The starting design was a 125-residue nanobody, modelled with CDR3 lying across strands and loops of its target, a WRKY domain-containing protein from Mesangiospermae, and CDR1 along the target's C-terminal tail. All structures and binding effects here were computed, not measured.

Target: MDPGHRISFRARSAVEVIDDGYKWRKYGKKSVKDSPNPRNYYRCSTEGCMVKKRVQRDCEDPSYVITTYDGVHNHLRPGVHLLPPP

Starting binder: EVQLVESGGGLVEAGGSLRLSCVASGLYFSLFPMAWFRQVPGQEREFVSHISEGDGSTYYADSVKGRFTISRDNAKNAMYLQMNELKPDDTAVYYCAASEYGFSFELPSGFYQFWGQGTQVTVSS

Predicted structure:
């Protein structure tokens, strides 16, 4: 069982950091054992949000990008809001 | 208190058509990517179709492409799935879902935070 919230997808993309509607700040880059492609680390730019994102080109097919999210946003993406309660 | 409510399911003969509806309260469909998933008992939820927030770009699973059409009516805060040329293999509970992320392509179900209760579609031969 995942001790934290973690979700991933794999998608074909010419750009490494796929637009997900949130704002991110890069904070690291690390070599990965058994992979020619490094992993890039991002944190959500919203103050107080602890979500982190990791991005890496797929080692078997570099036209694909694997994006992994750790945590749950405590806010919506910029420009989005919920309707008021009835 | 986001609520998504599906309707329009039922029993239909093979080759027939149904139109599913999903109406939201608590969120604007135009601001959230929306999808239809379906599930047969004992199996994982299967992606059916997606409509992106904003420009409304659409995507379909290969098994339904050309037969199903996803659409959205922002004035009614509703999403629809027009299902034509139905086959027995389309029998399932259909769910509408919304994602907090702004992706414009097919995503695993874990990326959808809001879900309806489902509506049953049964296609007889």
């Amino acid at each position: 069982m995942d001790p934290g919230h973690r979700i991933s997808f794999r998608a074909r993309s010419a750009v490494e950091v796929i637009d997900d509607g949130y704002k991110w700040r890069k904070y690291g880059k690390k070599s990965v054992k058994d992979s020619p492609n490094p992993r890039n680390y991002y944190r959500c730019s919203t103050e107080g949000c602890m979500v982190k994102k990791r991005v890496q080109r797929d080692c078997e097919d570099p036209s694909y990008v694997i994006t992994t999210y750790d945590g749950v946003h405590n806010h919506l993406r910029p420009g989005v809001h919920l309707l008021p309660p009835p | 208190e986001v609520q998504l409510v599906e309707s329009g399911g039922g029993l239909v003969e093979a080759g027939g058509s149904l139109r599913l509806s999903c109406v939201a309260s608590g969120l604007y469909f135009s601001l959230f990517p929306m999808a239809w998933f379906r599930q047969v008992p004992g199996q994982e939820r299967e992606f059916v179709s997606h409509i992106s927030e904003g420009d409304g770009s659409t995507y379909y699973a290969d098994s339904v492409k050309g037969r199903f059409t996803i659409s959205r009516d922002n004035a009614k805060n509703a999403m629809y799935l027009q299902m034509n040329e139905l086959k027995p293999d389309d029998t399932a509970v259909y769910y509408c879902a919304a994602s907090e992320y702004g992706f414009s392509f097919e995503l695993p179900s874990g990326f959808y935070q809001f879900w309806g209760q489902g509506t049953q579609v049964t296609v007889s031969s």

Numbering ran sequentially along each chain, not by an antibody scheme. Binder Phe103, Phe105, Leu107, Pro108 and Phe111 gathered around target Phe9. Binder Tyr101 sat among target Asp20, Tyr22, Tyr69 and His73. Main-chain hydrogen bonds tied binder Gly102 to target Asp20 and binder Gly26 to target Leu83. This design was the first reference, the best so far on which changes were made.

After p.Leu27Tyr and p.Tyr101His, the binder was predicted to hold the target far more loosely than the reference did. Leu27 in CDR1 had only grazed target Leu82 and Leu83, whereas Tyr101 had been well enclosed. The variant could not be placed reliably, leaving no new contacts to read. Histidine may have filled the tyrosine's site poorly, but this design did not separate the changes.

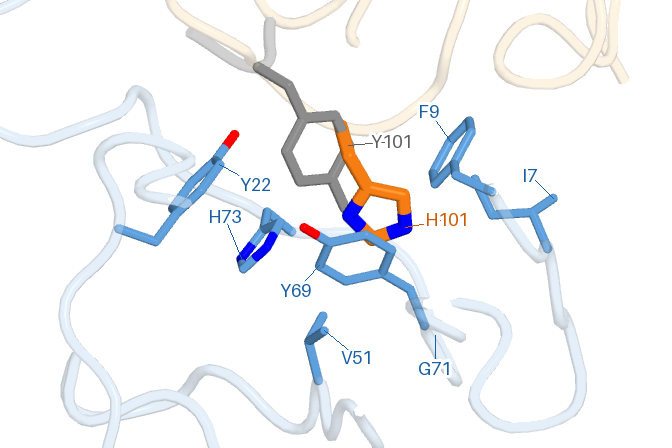
The p.Tyr101His change near target Tyr22, Tyr69 and His73, with the old side chain gray, the new one orange and target residues blue. Dashes in these pictures mark polar contacts in a single prediction; the text counts only contacts that most of the models share.

With p.Gly102Ala in place, the binder outperformed the reference in predicted binding. This CDR3 residue kept its main-chain hydrogen bond to target Asp20 and now also rested against target Arg77. Elsewhere, binder Glu100 gained a hydrogen bond to target Tyr22, while binder Pro108 left target Phe9. The methyl group probably added useful packing and may have steadied the loop. Ala102 was carried forward.

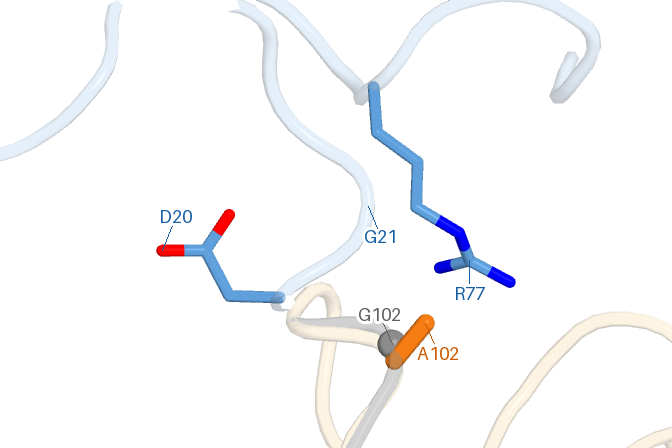
The p.Gly102Ala change beside target Asp20, Gly21 and Arg77.

Quick pass on p.Glu100Trp with p.Ala102Tyr: the pair seemed to hurt modelled binding badly. Trp100 traded the hydrogen bond to target Tyr22 for contact with target His73 and Leu76, and Tyr102 spread over target Asp20, Gly21 and Arg77. The backbone bonds survived, so the contacts did not readily explain so large a drop. Two bulky rings may have crowded the loop, and neither was kept.

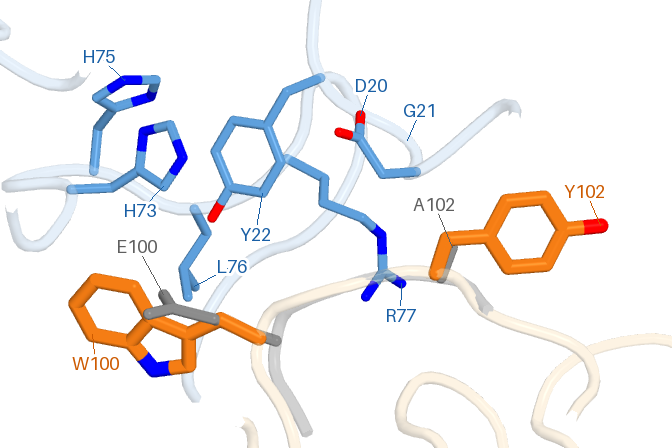
The p.Glu100Trp and p.Ala102Tyr changes among target Asp20, Tyr22, His73, Leu76 and Arg77.

Variant p.Tyr101Asn, computed outcome: likely much looser than the reference. The tyrosine had lain against target Asp20, Tyr22, Tyr69 and His73 and, in this reference, hydrogen-bonded to that histidine. With asparagine, no dependable binding arrangement emerged. A short amide presumably could not replace a broad ring in such aromatic surroundings.

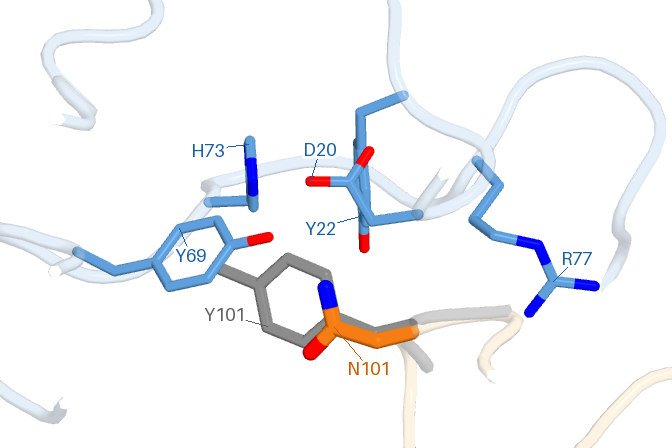
The p.Tyr101Asn change with target Asp20, Tyr22, Tyr69 and His73.

Predicted binding by the p.Ala102Pro variant trailed far behind that of the reference. Proline still touched target Asp20 and Arg77, but the main-chain bond to Asp20 disappeared, consistent with proline having no backbone NH to donate. Neighbouring binder Tyr101 also lost its hold on target Asp20 and His73, suggesting that the disruption spread along the loop.

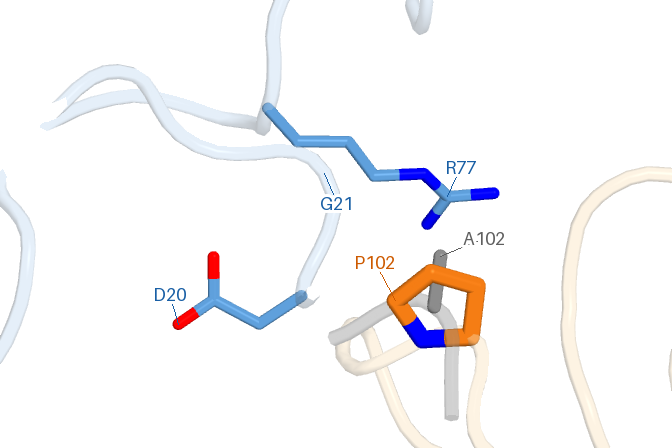
The p.Ala102Pro change next to target Asp20, Gly21 and Arg77.

After p.Tyr101Arg, the modelled binder held on more loosely than the reference did. Arginine kept contact with target Tyr22 and Tyr69 but lost target Asp20 and His73, including the hydrogen bond. Its long chain and flat end may have partly imitated the ring, though no salt bridge to the aspartate appeared. Tyr101 stayed.

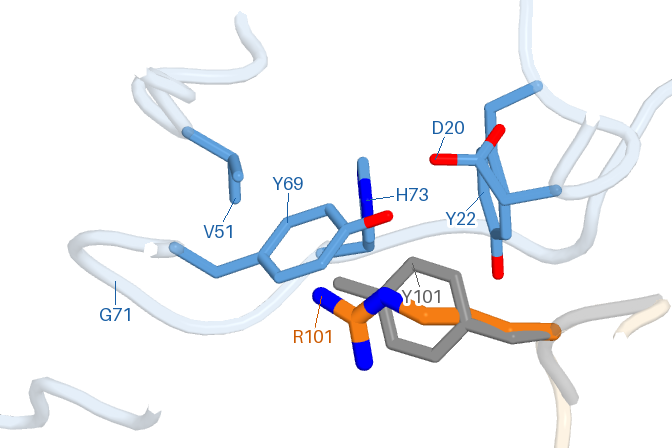
The p.Tyr101Arg change among target Asp20, Tyr22, Tyr69 and His73.

With p.Glu53Ala and p.Ala102Gly in place, the binder was predicted to underperform the reference. Glu53 in CDR2 had only brushed target Arg77, and Ala53 made no lasting contact. Gly102 gave up the packing against that same arginine, while binder Tyr28 picked up target Leu82. Either the missing methyl or the loss of a nearby negative charge could have contributed.

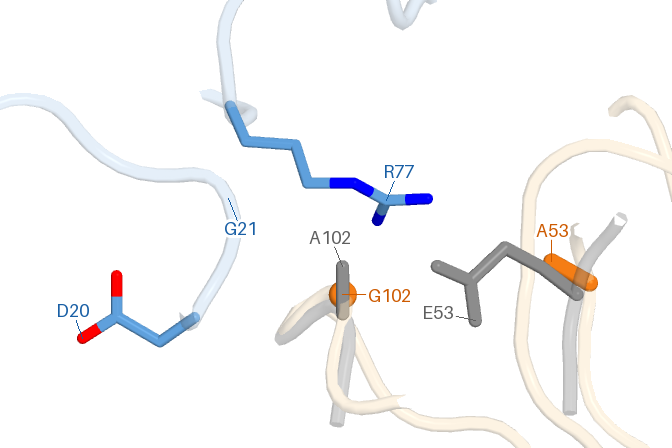
The p.Ala102Gly and p.Glu53Ala changes with target Asp20, Gly21 and Arg77.

Quick pass on p.Leu27Tyr alone: it seemed to hurt computed binding. The ring settled against target Leu82, which leucine had hardly reached, but binder framework residue Val2 lost that same partner and binder Leu107 lost target Phe9. The new contact may have come at the expense of better ones, and Leu27 remained.

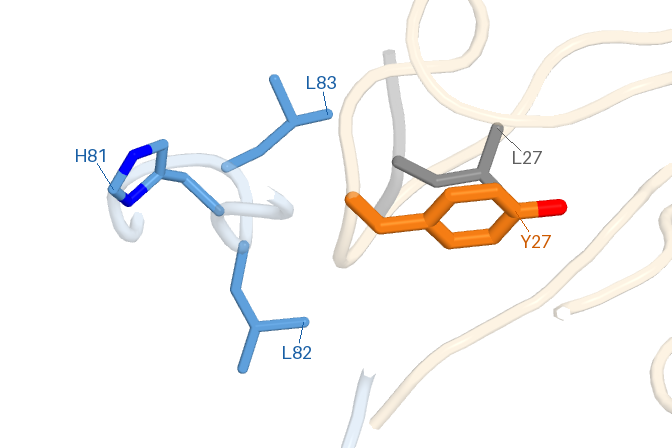
The p.Leu27Tyr change along target His81, Leu82 and Leu83.

Variant p.Gly26Asn with p.Glu100Leu, predicted outcome: likely on par with the reference. Asn26 touched target Leu83 but no longer made the main-chain bond to it. Leu100 kept the backbone bond to target Arg77 and lost the bond to target Tyr22. Meanwhile, binder Tyr28 gained a main-chain bond to target Leu82 and contact with target Pro84, and binder Leu31 reached target His81. Gains and losses may have cancelled, and the reference stood.

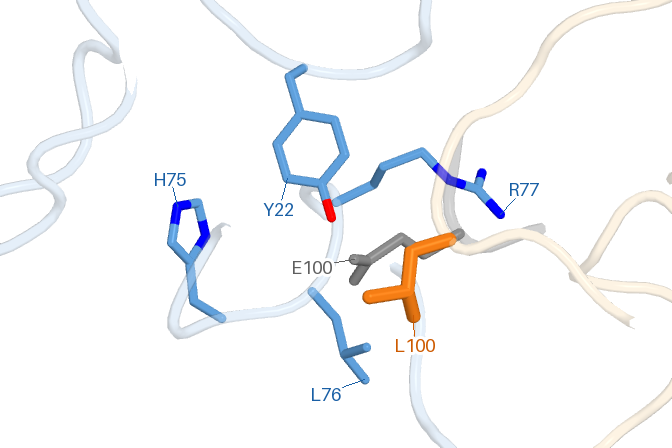
The p.Glu100Leu change near target Tyr22, His75, Leu76 and Arg77.

Computed binding by the p.Gly26Arg variant surpassed that of the reference. Arginine preserved glycine's main-chain bond with target Leu83, added a hydrogen bond to that residue's backbone, and lay along target Leu82, Pro84 and Pro85. A long side chain tipped with hydrogen-bond donors plausibly suited a nonpolar tail with exposed carbonyls. Arg26 joined Ala102 in the reference.

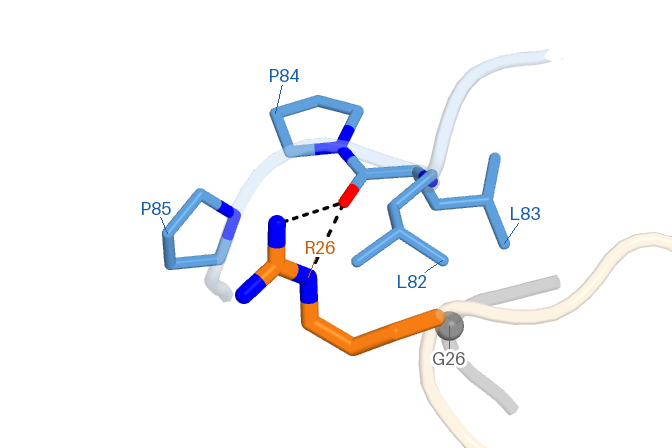
The p.Gly26Arg change along target Leu82, Leu83, Pro84 and Pro85.

After p.Phe32Tyr and p.Phe103Val, the binder was expected to hold on about as tightly as the reference did. Tyr32 in CDR1 kept target Val80 but lost target Leu76. Val103 retained only target Asp20, giving up Phe9, Ile18 and Tyr69. Binder Tyr28 gained target His81, which hardly explained why these losses were tolerated. Neither change was adopted.

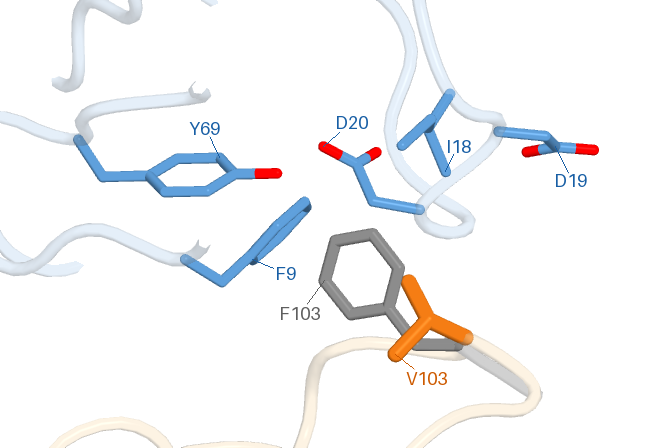
The p.Phe103Val change with target Phe9, Ile18, Asp20 and Tyr69.

With p.Leu27Met in place, the binder matched the reference in predicted affinity. Methionine only skimmed target Leu83, much as leucine had skimmed the tail, and binder Leu107 slipped off target Phe9. A flexible side chain at this peripheral position apparently offered nothing extra, and it was not retained.

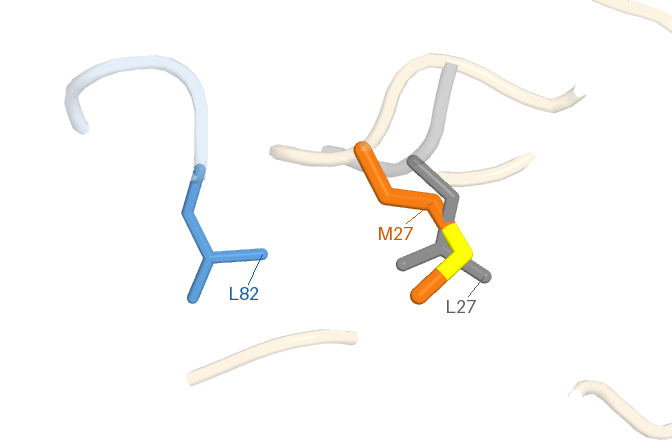
The p.Leu27Met change beside target Leu82.

Quick pass on p.Tyr28Phe: it seemed neutral for modelled binding. Either ring leaned on target Leu83, suggesting that the hydroxyl of this CDR1 tyrosine contributed little. The reference was unchanged.

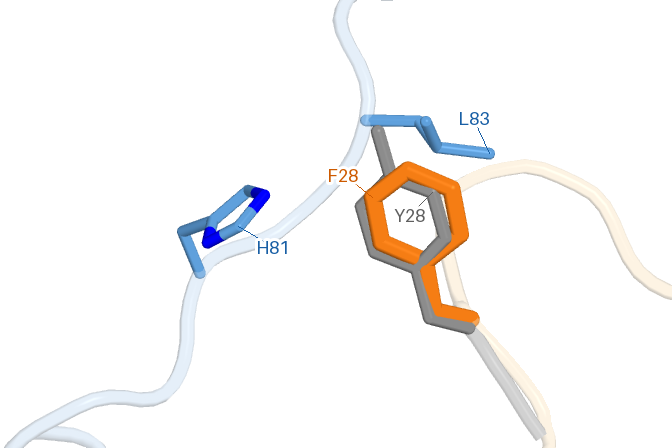
The p.Tyr28Phe change near target His81 and Leu83.

Variant p.Ala102Gly, computed outcome: likely looser than the reference. The main-chain bond to target Asp20 persisted, but the contact with target Arg77 went. Made alone this time, the reversal supported the idea that the alanine methyl itself was useful, even with binder Arg26 present. Ala102 stayed.

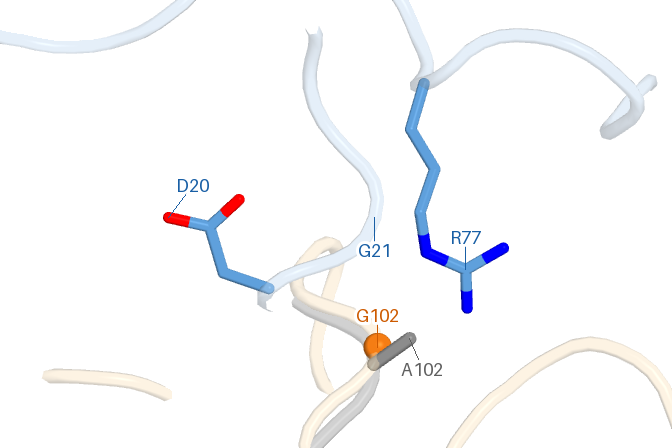
The p.Ala102Gly change beside target Asp20, Gly21 and Arg77.

For the variant carrying p.Glu100Ile and p.Phe103Tyr, predicted binding surpassed that of the reference. Ile100 kept the contact with target His73 and the backbone bond to target Arg77, and added nonpolar contact with target Leu76. Tyr103 preserved the ring's packing against target Phe9, Ile18, Asp20 and Tyr69 while gaining a hydrogen bond to Tyr69. Either addition could have accounted for the improvement, and both changes were carried forward.

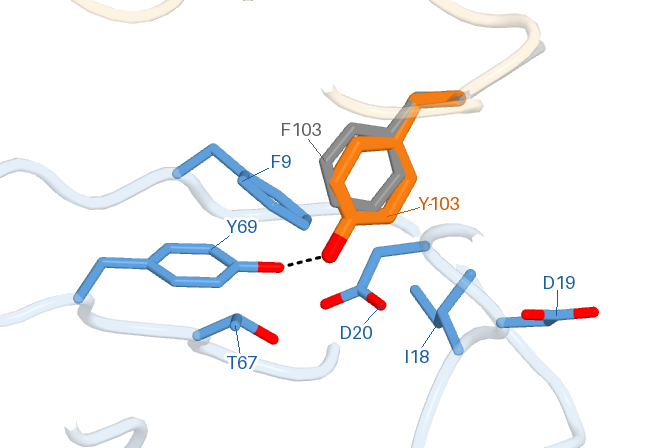
The p.Phe103Tyr change among target Phe9, Ile18, Asp20 and Tyr69.

After p.Tyr28Arg and p.Phe105Leu, the modelled binder held on more tightly than the reference did. Arg28 lay against target Leu83 as tyrosine had. Leu105 kept target Phe9 but lost target Ala11 and Ile18, and binder Leu31 lost target Val80. These contacts did not explain the gain, and neither change could be credited alone. Both entered the reference.

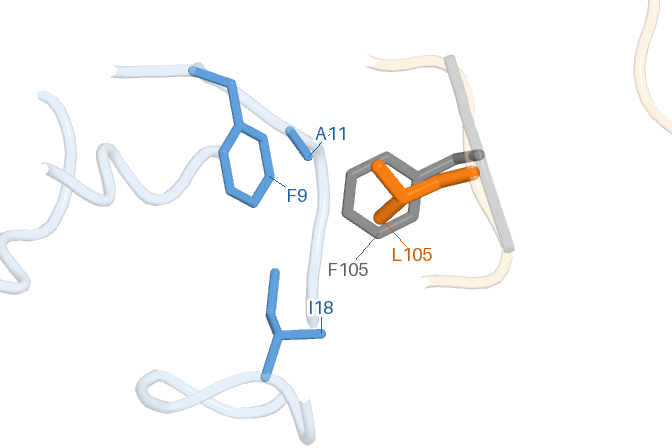
The p.Phe105Leu change with target Phe9, Ala11 and Ile18.

With p.Leu105Met in place, the binder matched the reference in computed binding. Methionine, like leucine, rested only on target Phe9, so either medium-sized nonpolar side chain appeared adequate on this strand surface. Leu105 was retained.

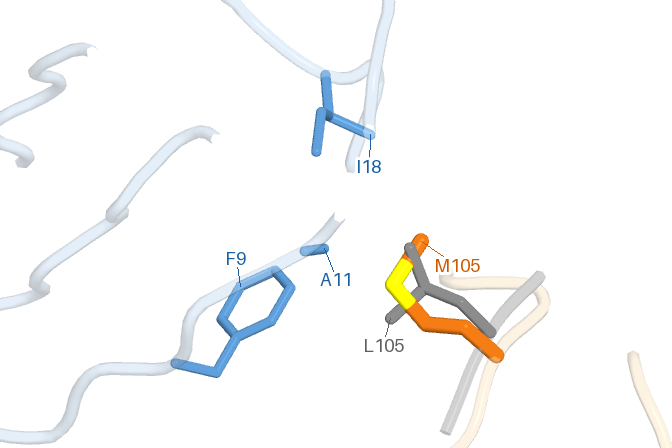
The p.Leu105Met change near target Phe9, Ala11 and Ile18.

The best design overall carried p.Gly26Arg, p.Tyr28Arg, p.Glu100Ile, p.Gly102Ala, p.Phe103Tyr and p.Phe105Leu. It was predicted to bind far better than the starting design, with a confidently modelled interface.

Final binder: EVQLVESGGGLVEAGGSLRLSCVASRLRFSLFPMAWFRQVPGQEREFVSHISEGDGSTYYADSVKGRFTISRDNAKNAMYLQMNELKPDDTAVYYCAASIYAYSLELPSGFYQFWGQGTQVTVSS

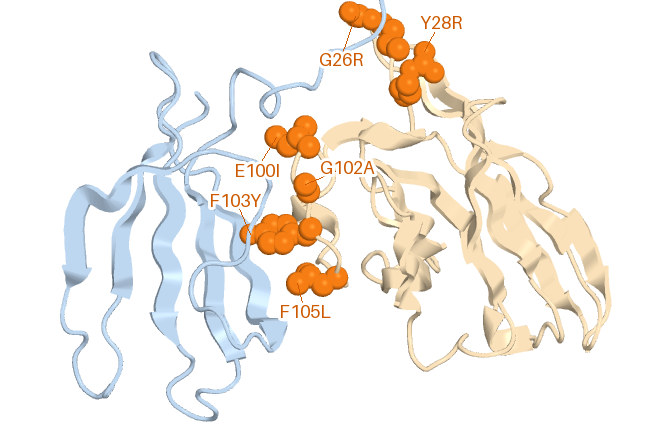
The whole final complex, with the target pale blue, the binder pale orange and side chains that differ from the start as orange spheres.

The predictions favored a binder anchored by Tyr101 among target Asp20, Tyr22, Tyr69 and His73, followed by alanine at 102, which touched target Arg77 while keeping the backbone bond to target Asp20. They favored nonpolar Ile100 and hydrogen-bonding Tyr103 as a pair, with hydrophobic binder residues 105, 107, 108 and 111 covering target Phe9. Leucine or methionine sufficed at 105. Along the target's tail they favored arginine at binder position 26, with its main-chain bond to target Leu83 intact, while binder Arg28 was supported only together with Leu105. In the binder, they argued against asparagine or arginine at 101, proline or glycine at 102, bulky rings at 100 and 102 together, and tyrosine at 27.